# Side-chain changes in a minibinder for KaiB

The starting design is a 92-residue minibinder that lies along an exposed β-strand of its target, the circadian clock protein KaiB from Rhodoblastus acidophilus. All structures and binding outcomes described here are computed predictions, not laboratory measurements.

Target sequence: MEGREAYRLLLFVSGATPRSMRAVAAVRNLCDTRLPGAYRLDVIDAFLDPVLARDHQILALPTLLRLSPGPTKMFVGDISDPVRLAAGLGLSWRPVIAPGAPS

Starting binder sequence: PPRFRRGPNGADYRVSFTLRNPSGLEVVINFEPEGLRTDALIAAFADEMREYLERFRRNGLRVVELRVEAEEEDERYRRLKRLLEELLRRFR

A model of the two together, with the target as the first chain:
């Protein structure tokens, strides 16, 4: 992990909807697997903080906002597929090892 | 990247719209709909996509790309793709 810039991520959700919960789990699992110790993720309930969502131009939920590394990029809707999520975050494309799989 | 395959979530398709605004913001809207087994359900999904695209368009975001992926390109896939391609043309 030496020499890598930390990922700064905001994940805006609508509370406990199944789509939002899948998004949270997918993002945390990917980041723990591919960016251990190299990311900061804040999960924001947009109904509890609508001003923050508006300030970041959040128009739909769930939305994953990558603030760094730049440029800013936004992923909306079903963000639970680890292959597409990794590609969207700018991580090297390669097969993702299942959580808990033996190495 | 690997081809789309129906995963453990049961999704039939992967649908992505990429949008951009004049300042260079890129928004990728992803959906993996499940159970689009009738023409009515396909039309309802396309209408949901229209509502999203309209909201983003009102905020200055125009569609620059559509991707529709399926494990098999059957008649339902072709119908979905036609409906979504009309949205692409409308919201460019």
């Amino acid at each position: 992990m030496e020499g890598r810039e930390a990922y700064r991520l905001l994940l805006f959700v609508s509370g406990a909807t199944p789509r939002s919960m899948r998004a949270v789990a997918a993002v945390r699992n990917l980041c723990d697997t591919r960016l251990p110790g190299a990311y900061r993720l804040d999960v924001i309930d947009a109904f509890l903080d609508p001003v923050l969502a508006r300030d970041h131009q959040i128009l739909a939920l769930p939305t994953l906002l990558r603030l760094s590394p730049g440029p800013t990029k936004m992923f909306v809707g079903d963000i639970s597929d680890p292959v597409r999520l990794a590609a969207g975050l700018g991580l090297s494309w390669r097969p993702v090892i299942a959580p808990g799989a033996p190495s | 990247p690997p081809r789309f395959r129906r995963g453990p979530n049961g999704a039939d398709y992967r649908v992505s719209f990429t949008l951009r605004n004049p300042s260079g913001l890129e928004v990728v809207i992803n959906f993996e709909p499940e159970g689009l087994r009738t023409d009515a359900l396909i039309a309802a999904f396309a209408d949901e996509m229209r509502e999203y695209l309209e909201r983003f368009r009102r905020n200055g975001l125009r569609v620059v790309e559509l991707r529709v992926e399926a494990e098999e390109e059957d008649e339902r896939y072709r119908r979905l793709k036609r409906l979504l391609e009309e949205l692409l043309r409308r919201f460019r």

The binder's second strand pairs with KaiB through backbone hydrogen bonds, joining binder Glu26, Val28 and Asn30 to target Met74, Val76 and Asp78. On the binder's first helix, Tyr52, Arg55, Phe56 and Asn59 cover the target loop containing Leu59 and Ala60. Binder Arg14, Glu26 and Glu69 form salt bridges with target Asp81, Lys73 and Arg84, respectively. Each variant is made from, and compared with, the best design so far, called the template.

(1) The mutation p.Phe31Tyr adds a hydroxyl to a second-strand ring that rests against target Arg19 and Gly77. Predicted binding is improved, and the variant becomes the template. Tyr31 only grazes target Asp78, while binder Ile29 and Phe56 lose contact with target Val76. A hydroxyl may suit these polar surroundings, but the contacts do not explain the gain.

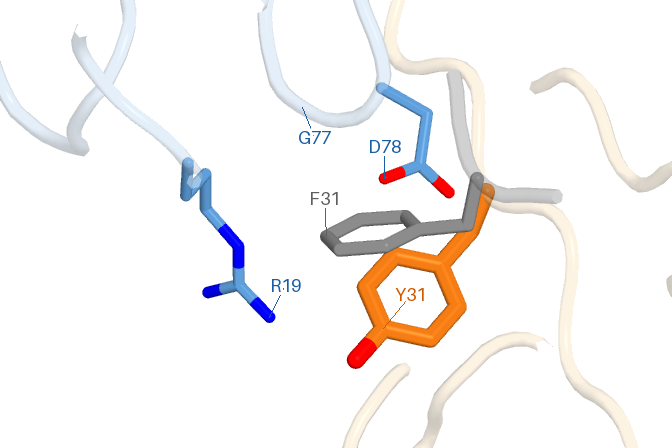
The site of p.Phe31Tyr, with the old side chain in gray, the new one in orange, and target Arg19, Gly77 and Asp78 in blue. These views use one predicted model apiece and draw its polar contacts as dashes; the text counts only contacts that most of the models share.

(2) In p.Leu61Tyr, an aromatic ring replaces a binder loop leucine that has no consistent contact with KaiB. The variant is expected to be a weaker binder. Tyr61 brushes target Gln57 and Leu59, and binder Asn30 gains a hydrogen bond to target Arg84. These additions leave the loss unexplained; leucine may simply fit the binder's own fold better.

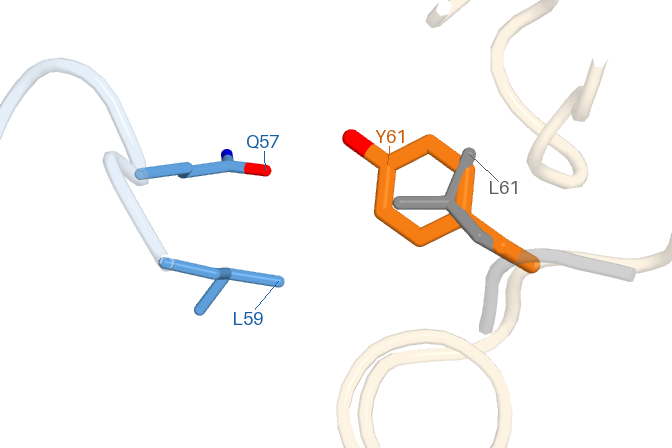
The p.Leu61Tyr mutation beside target Gln57 and Leu59.

(3) On the binder's third strand, p.Glu69Asp shortens the acidic side chain that pairs with target Arg84. The predicted effect is negative. Asp69 keeps the salt bridge, and binder Phe56 regains contact with target Val76, so no missing interaction accounts for the result. Possibly the shorter side chain reaches its partner with poorer geometry.

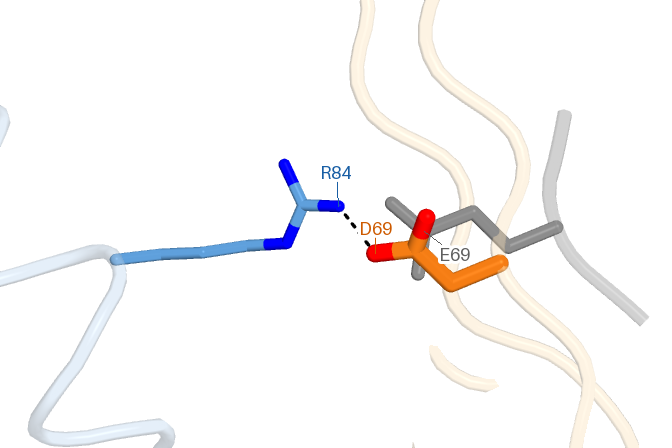
The p.Glu69Asp mutation and target Arg84.

(4) Binder Leu25, on the second strand, lies against target Thr72 and Met74, and p.Leu25Asn substitutes a polar side chain of similar size. The mutation is predicted to be very damaging. Asn25 hydrogen-bonds to Thr72 but loses the packing on both residues, which suggests that a polar bond is a poor exchange for nonpolar contact here.

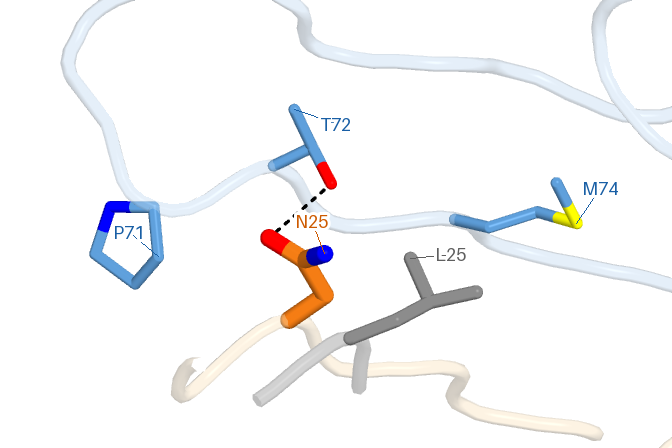
Target Pro71, Thr72 and Met74 around p.Leu25Asn.

(5) With p.Leu25Pro, the same leucine over target Thr72 and Met74 gives way to a cyclic residue. Predicted binding is sharply reduced. Pro25 touches target Thr72, Lys73 and Met74, and binder Asn21 gains a hydrogen bond to target Gln57, but binder Glu26 stops packing against Lys73. Proline restricts the backbone and lacks an amide hydrogen, so it probably strains the pairing strand.

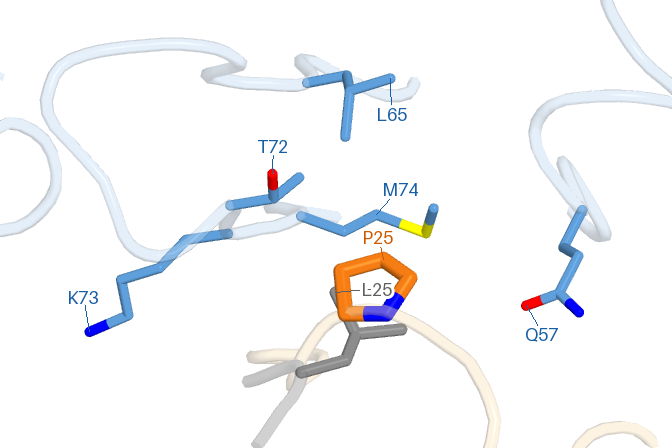
The p.Leu25Pro mutation with target Gln57, Leu65, Thr72, Lys73 and Met74.

(6) The mutation p.Leu25Trp puts a much larger hydrophobic group at the contact with target Thr72 and Met74. The variant is expected to be a far weaker binder. Trp25 meets target Gln57 and Thr72 but not Met74. Binder Arg14 and Glu69 lose their salt bridges and binder Asn59 leaves target Leu59, although binder Glu32 now pairs with target Arg84 and binder Pro2 reaches target Trp93. Such distant changes suggest that the bulky ring shifts the whole binder.

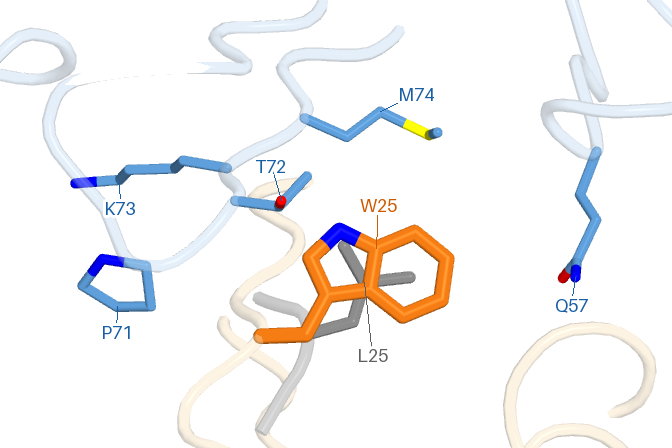
The p.Leu25Trp mutation among target Gln57, Pro71, Thr72, Lys73 and Met74.

(7) In a binder loop, p.Arg6Glu reverses the charge of a residue that hydrogen-bonds to target Ser80. The change is predicted to be harmful. Glu6 makes no lasting contact with KaiB. The lost bond is a likely cause, and a negative charge may also be unwelcome near target Asp78 and Asp81.

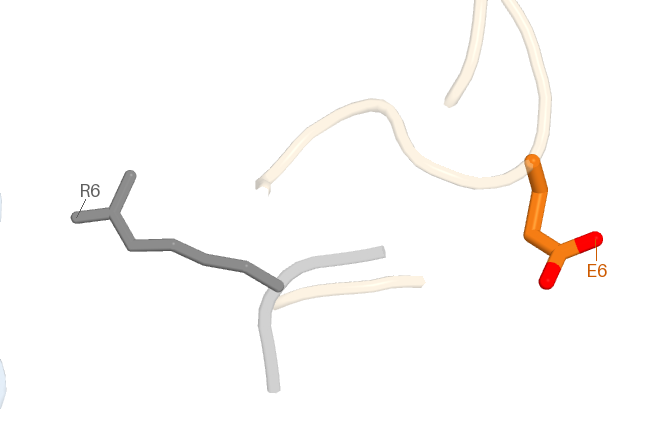
The site of p.Arg6Glu, with the old binder laid onto the new pose and no target residue near enough to draw.

(8) Binder Asn30 makes backbone hydrogen bonds with target Val76 and Asp78, and p.Asn30Ile gives it a branched, nonpolar side chain. The predicted effect is strongly negative. The binder cannot be placed reliably on KaiB, so its new contacts are unknown. Although isoleucine generally favors strands, it may fit poorly beside the charged target residues Asp78 and Arg84.

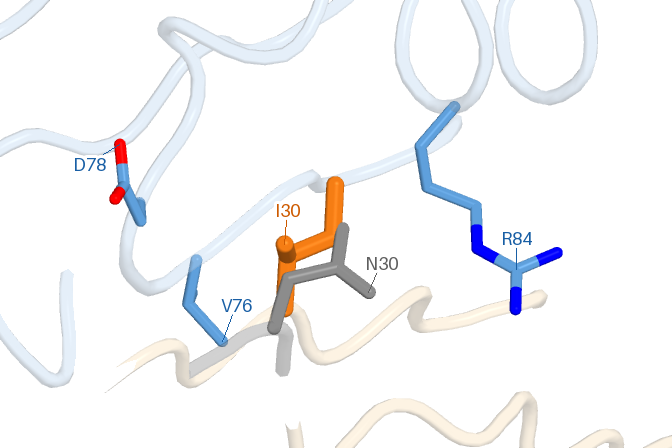
The p.Asn30Ile mutation with target Val76, Asp78 and Arg84.

(9) On the binder's first helix, Arg55 lies against target Leu59 and hydrogen-bonds to its backbone; p.Arg55Tyr replaces it with a phenol ring. Predicted binding is greatly reduced, and no dependable arrangement of the complex emerges. A rigid ring presumably cannot reproduce the flexible reach with which arginine delivers a hydrogen-bond donor.

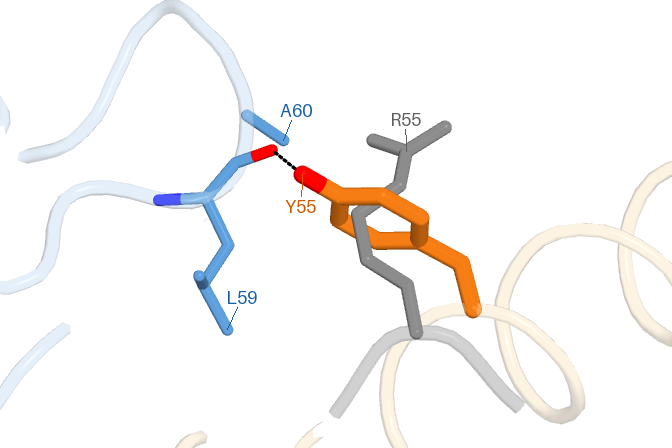
Target Leu59 and Ala60 beside p.Arg55Tyr.

(10) The mutation p.Arg55Trp sets an indole in place of the same arginine at target Leu59. It is predicted to be highly damaging. Again the binder's position is uncertain. Tryptophan can donate a hydrogen bond, but its donor is fixed in a broad ring that probably cannot approach the target backbone as arginine does.

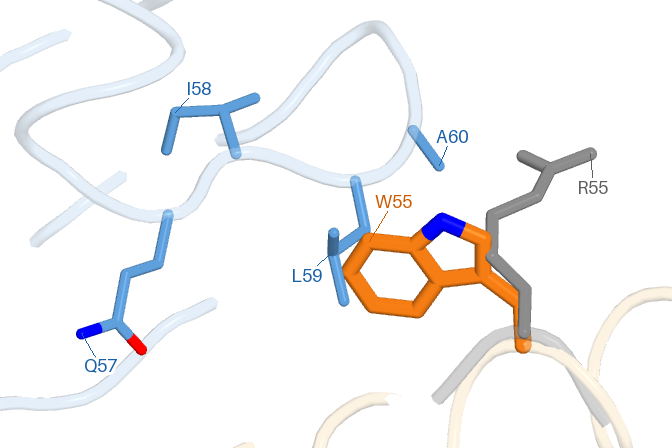
The p.Arg55Trp variant laid onto the template's pose, with target Gln57, Ile58, Leu59 and Ala60.

(11) In p.Arg55Val, the arginine that packs and bonds at target Leu59 becomes small and nonpolar. The variant is expected to be a weaker binder. Val55 scarcely reaches Leu59 and the hydrogen bond is gone, though binder Phe56 recovers contact with target Val76. The penalty is milder than with the rings, perhaps because valine loses the bond without adding bulk.

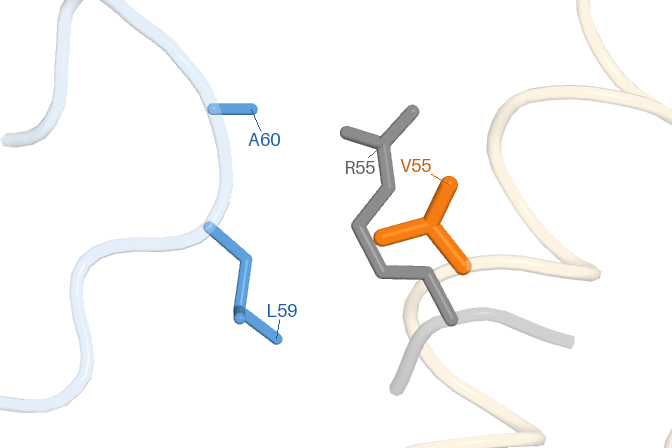
The p.Arg55Val mutation next to target Leu59 and Ala60.

(12) Binder Val28 pairs through its backbone with target Met74 and Val76 and leans on target Phe75; p.Val28Phe enlarges it to an aromatic residue. The mutation is predicted to be advantageous and joins Tyr31 in the template. Phe28 preserves all these contacts and also lies against target Lys73. The ring probably buries more surface by spanning Phe75 and the hydrocarbon part of the lysine.

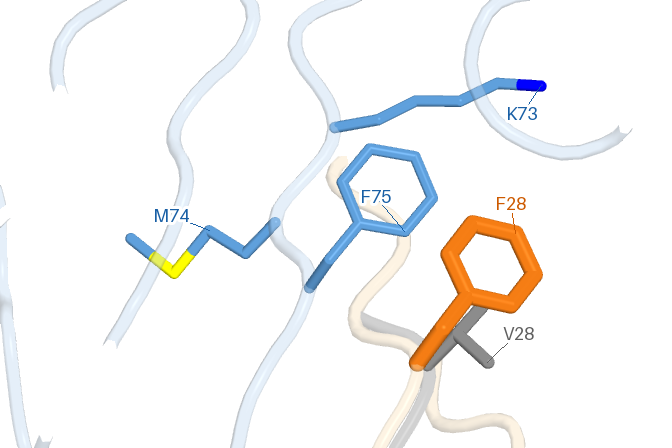
The p.Val28Phe mutation with target Lys73, Met74 and Phe75.

(13) The neighboring binder residue, Val27, rests on target Met74, and p.Val27Trp makes it large and aromatic. The predicted effect is severely negative, with no trustworthy placement of the binder. Adjacent side chains in a strand point to opposite faces of the sheet, and this face likely has less room than the one occupied by binder Phe28.

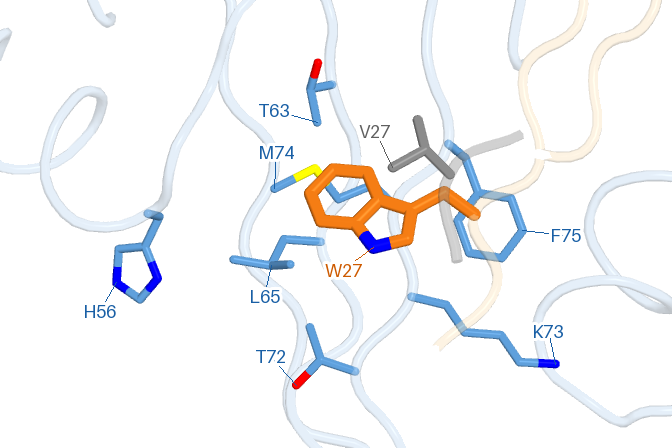
The p.Val27Trp variant laid onto the template's pose, with target His56, Thr63, Leu65, Thr72, Lys73, Met74 and Phe75.

(14) The mutation p.Leu25Arg introduces a long, positively charged side chain where leucine touches target Thr72 and Met74. The variant is expected to be a much weaker binder. The modelled complex is too uncertain for contacts to be read, but the result is consistent with a preference for a medium-sized nonpolar residue.

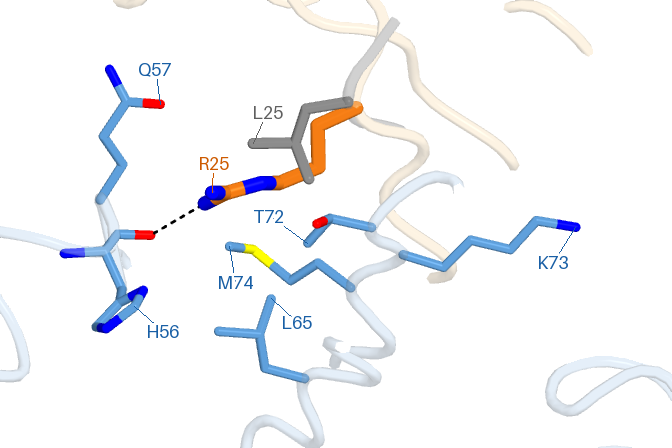
Target His56, Gln57, Leu65, Thr72, Lys73 and Met74 around p.Leu25Arg.

(15) On the binder's first helix, p.Tyr52Leu exchanges a ring that sits against target Ala60 for a smaller aliphatic group. Predicted binding is greatly improved, and this variant becomes the template. Leu52 only lightly touches target Leu59 and Ala60. Binder Arg55 keeps its hydrogen bond but no longer packs against Leu59, and binder Pro2 leaves target Val83. Contacts alone do not explain the gain. Leucine may stabilize the helix or let it settle more comfortably against the target loop.

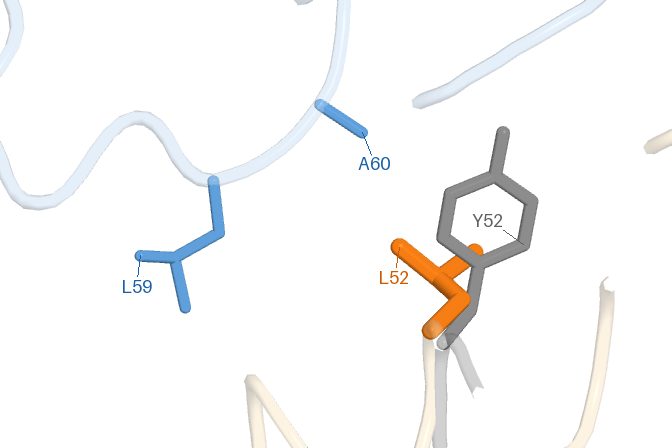
The p.Tyr52Leu mutation beside target Leu59 and Ala60.

(16) In this template, binder Arg55 contacts KaiB only through its hydrogen bond to the backbone of target Leu59, and p.Arg55Phe substitutes a nonpolar ring. The mutation is predicted to be very harmful. Phe55 packs against Leu59 without bonding to it. Binder Glu26 and Phe56 gain packing on target Lys73 and Met74, but binder Ile29, Tyr31 and Asn59 lose theirs on target Val76, Arg19 and Leu59, respectively. Aromatic packing apparently cannot stand in for the hydrogen bond.

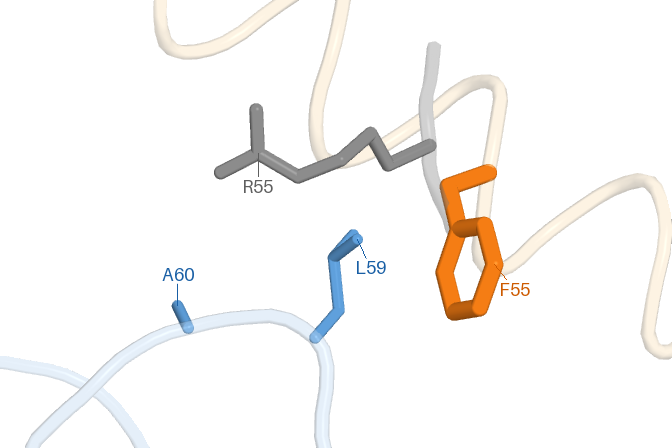
Target Leu59 and Ala60 at the site of p.Arg55Phe.

(17) The mutation p.Leu25Arg is now made in the template carrying Leu52, where binder Leu25 touches only target Thr72. Predicted binding is reduced, though less steeply than in variant 14. Arg25 hydrogen-bonds to target Gln57, while binder Glu26 loses its backbone bond with target Met74. The arginine may reach its new partner at the expense of strand pairing, and leucine is retained.

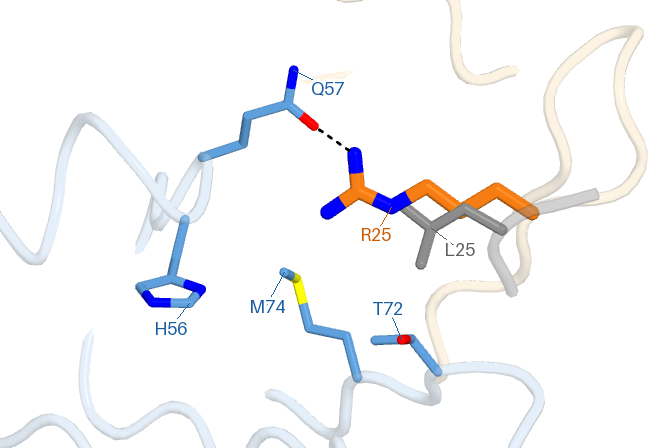
The p.Leu25Arg mutation with target His56, Gln57, Thr72 and Met74.

The best design overall is variant 15, which combines p.Phe31Tyr, p.Val28Phe and p.Tyr52Leu and is expected to be a far stronger binder than the starting design. Its interface is modelled with confidence.

Final binder sequence: PPRFRRGPNGADYRVSFTLRNPSGLEVFINYEPEGLRTDALIAAFADEMRELLERFRRNGLRVVELRVEAEEEDERYRRLKRLLEELLRRFR

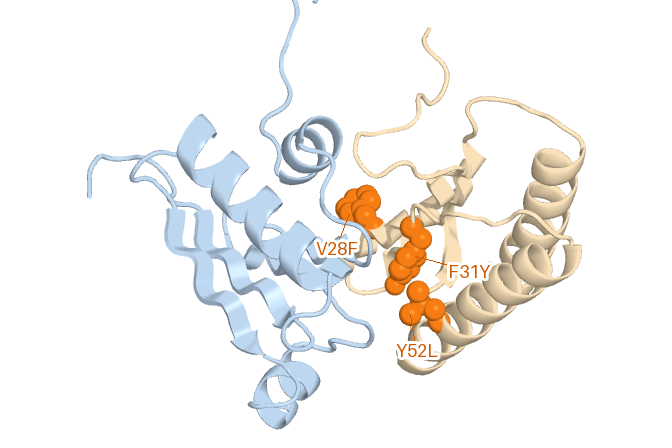
The whole final complex, with the target in pale blue, the binder in pale orange, and side chains that differ from the start as orange spheres.

Against KaiB, the predictions favor a binder strand whose positions 26, 28 and 30 pair with the backbone of target Met74, Val76 and Asp78. Along that strand they favor leucine at 25 against target Thr72, a compact valine at 27 against Met74, phenylalanine at 28 across target Lys73 and Phe75, and a polar asparagine at 30. Tyrosine is preferred at 31, where it lies against target Arg19 and Gly77 in the final model. Salt bridges from binder Glu26 to target Lys73 and from binder Arg14 to target Asp81 accompany the pairing, although neither position is varied here.

On the binder helix, the predictions favor leucine over tyrosine at 52 and an arginine at 55 that bonds to the backbone of target Leu59, with binder Phe56 and Asn59 packed against that leucine. They disfavor aromatic rings or valine at binder position 55, polar residues, proline or tryptophan at 25, tryptophan at 27 and isoleucine at 30. Away from the strand and helix, they also favor keeping binder Arg6, Leu61 and Glu69 over the replacements tried.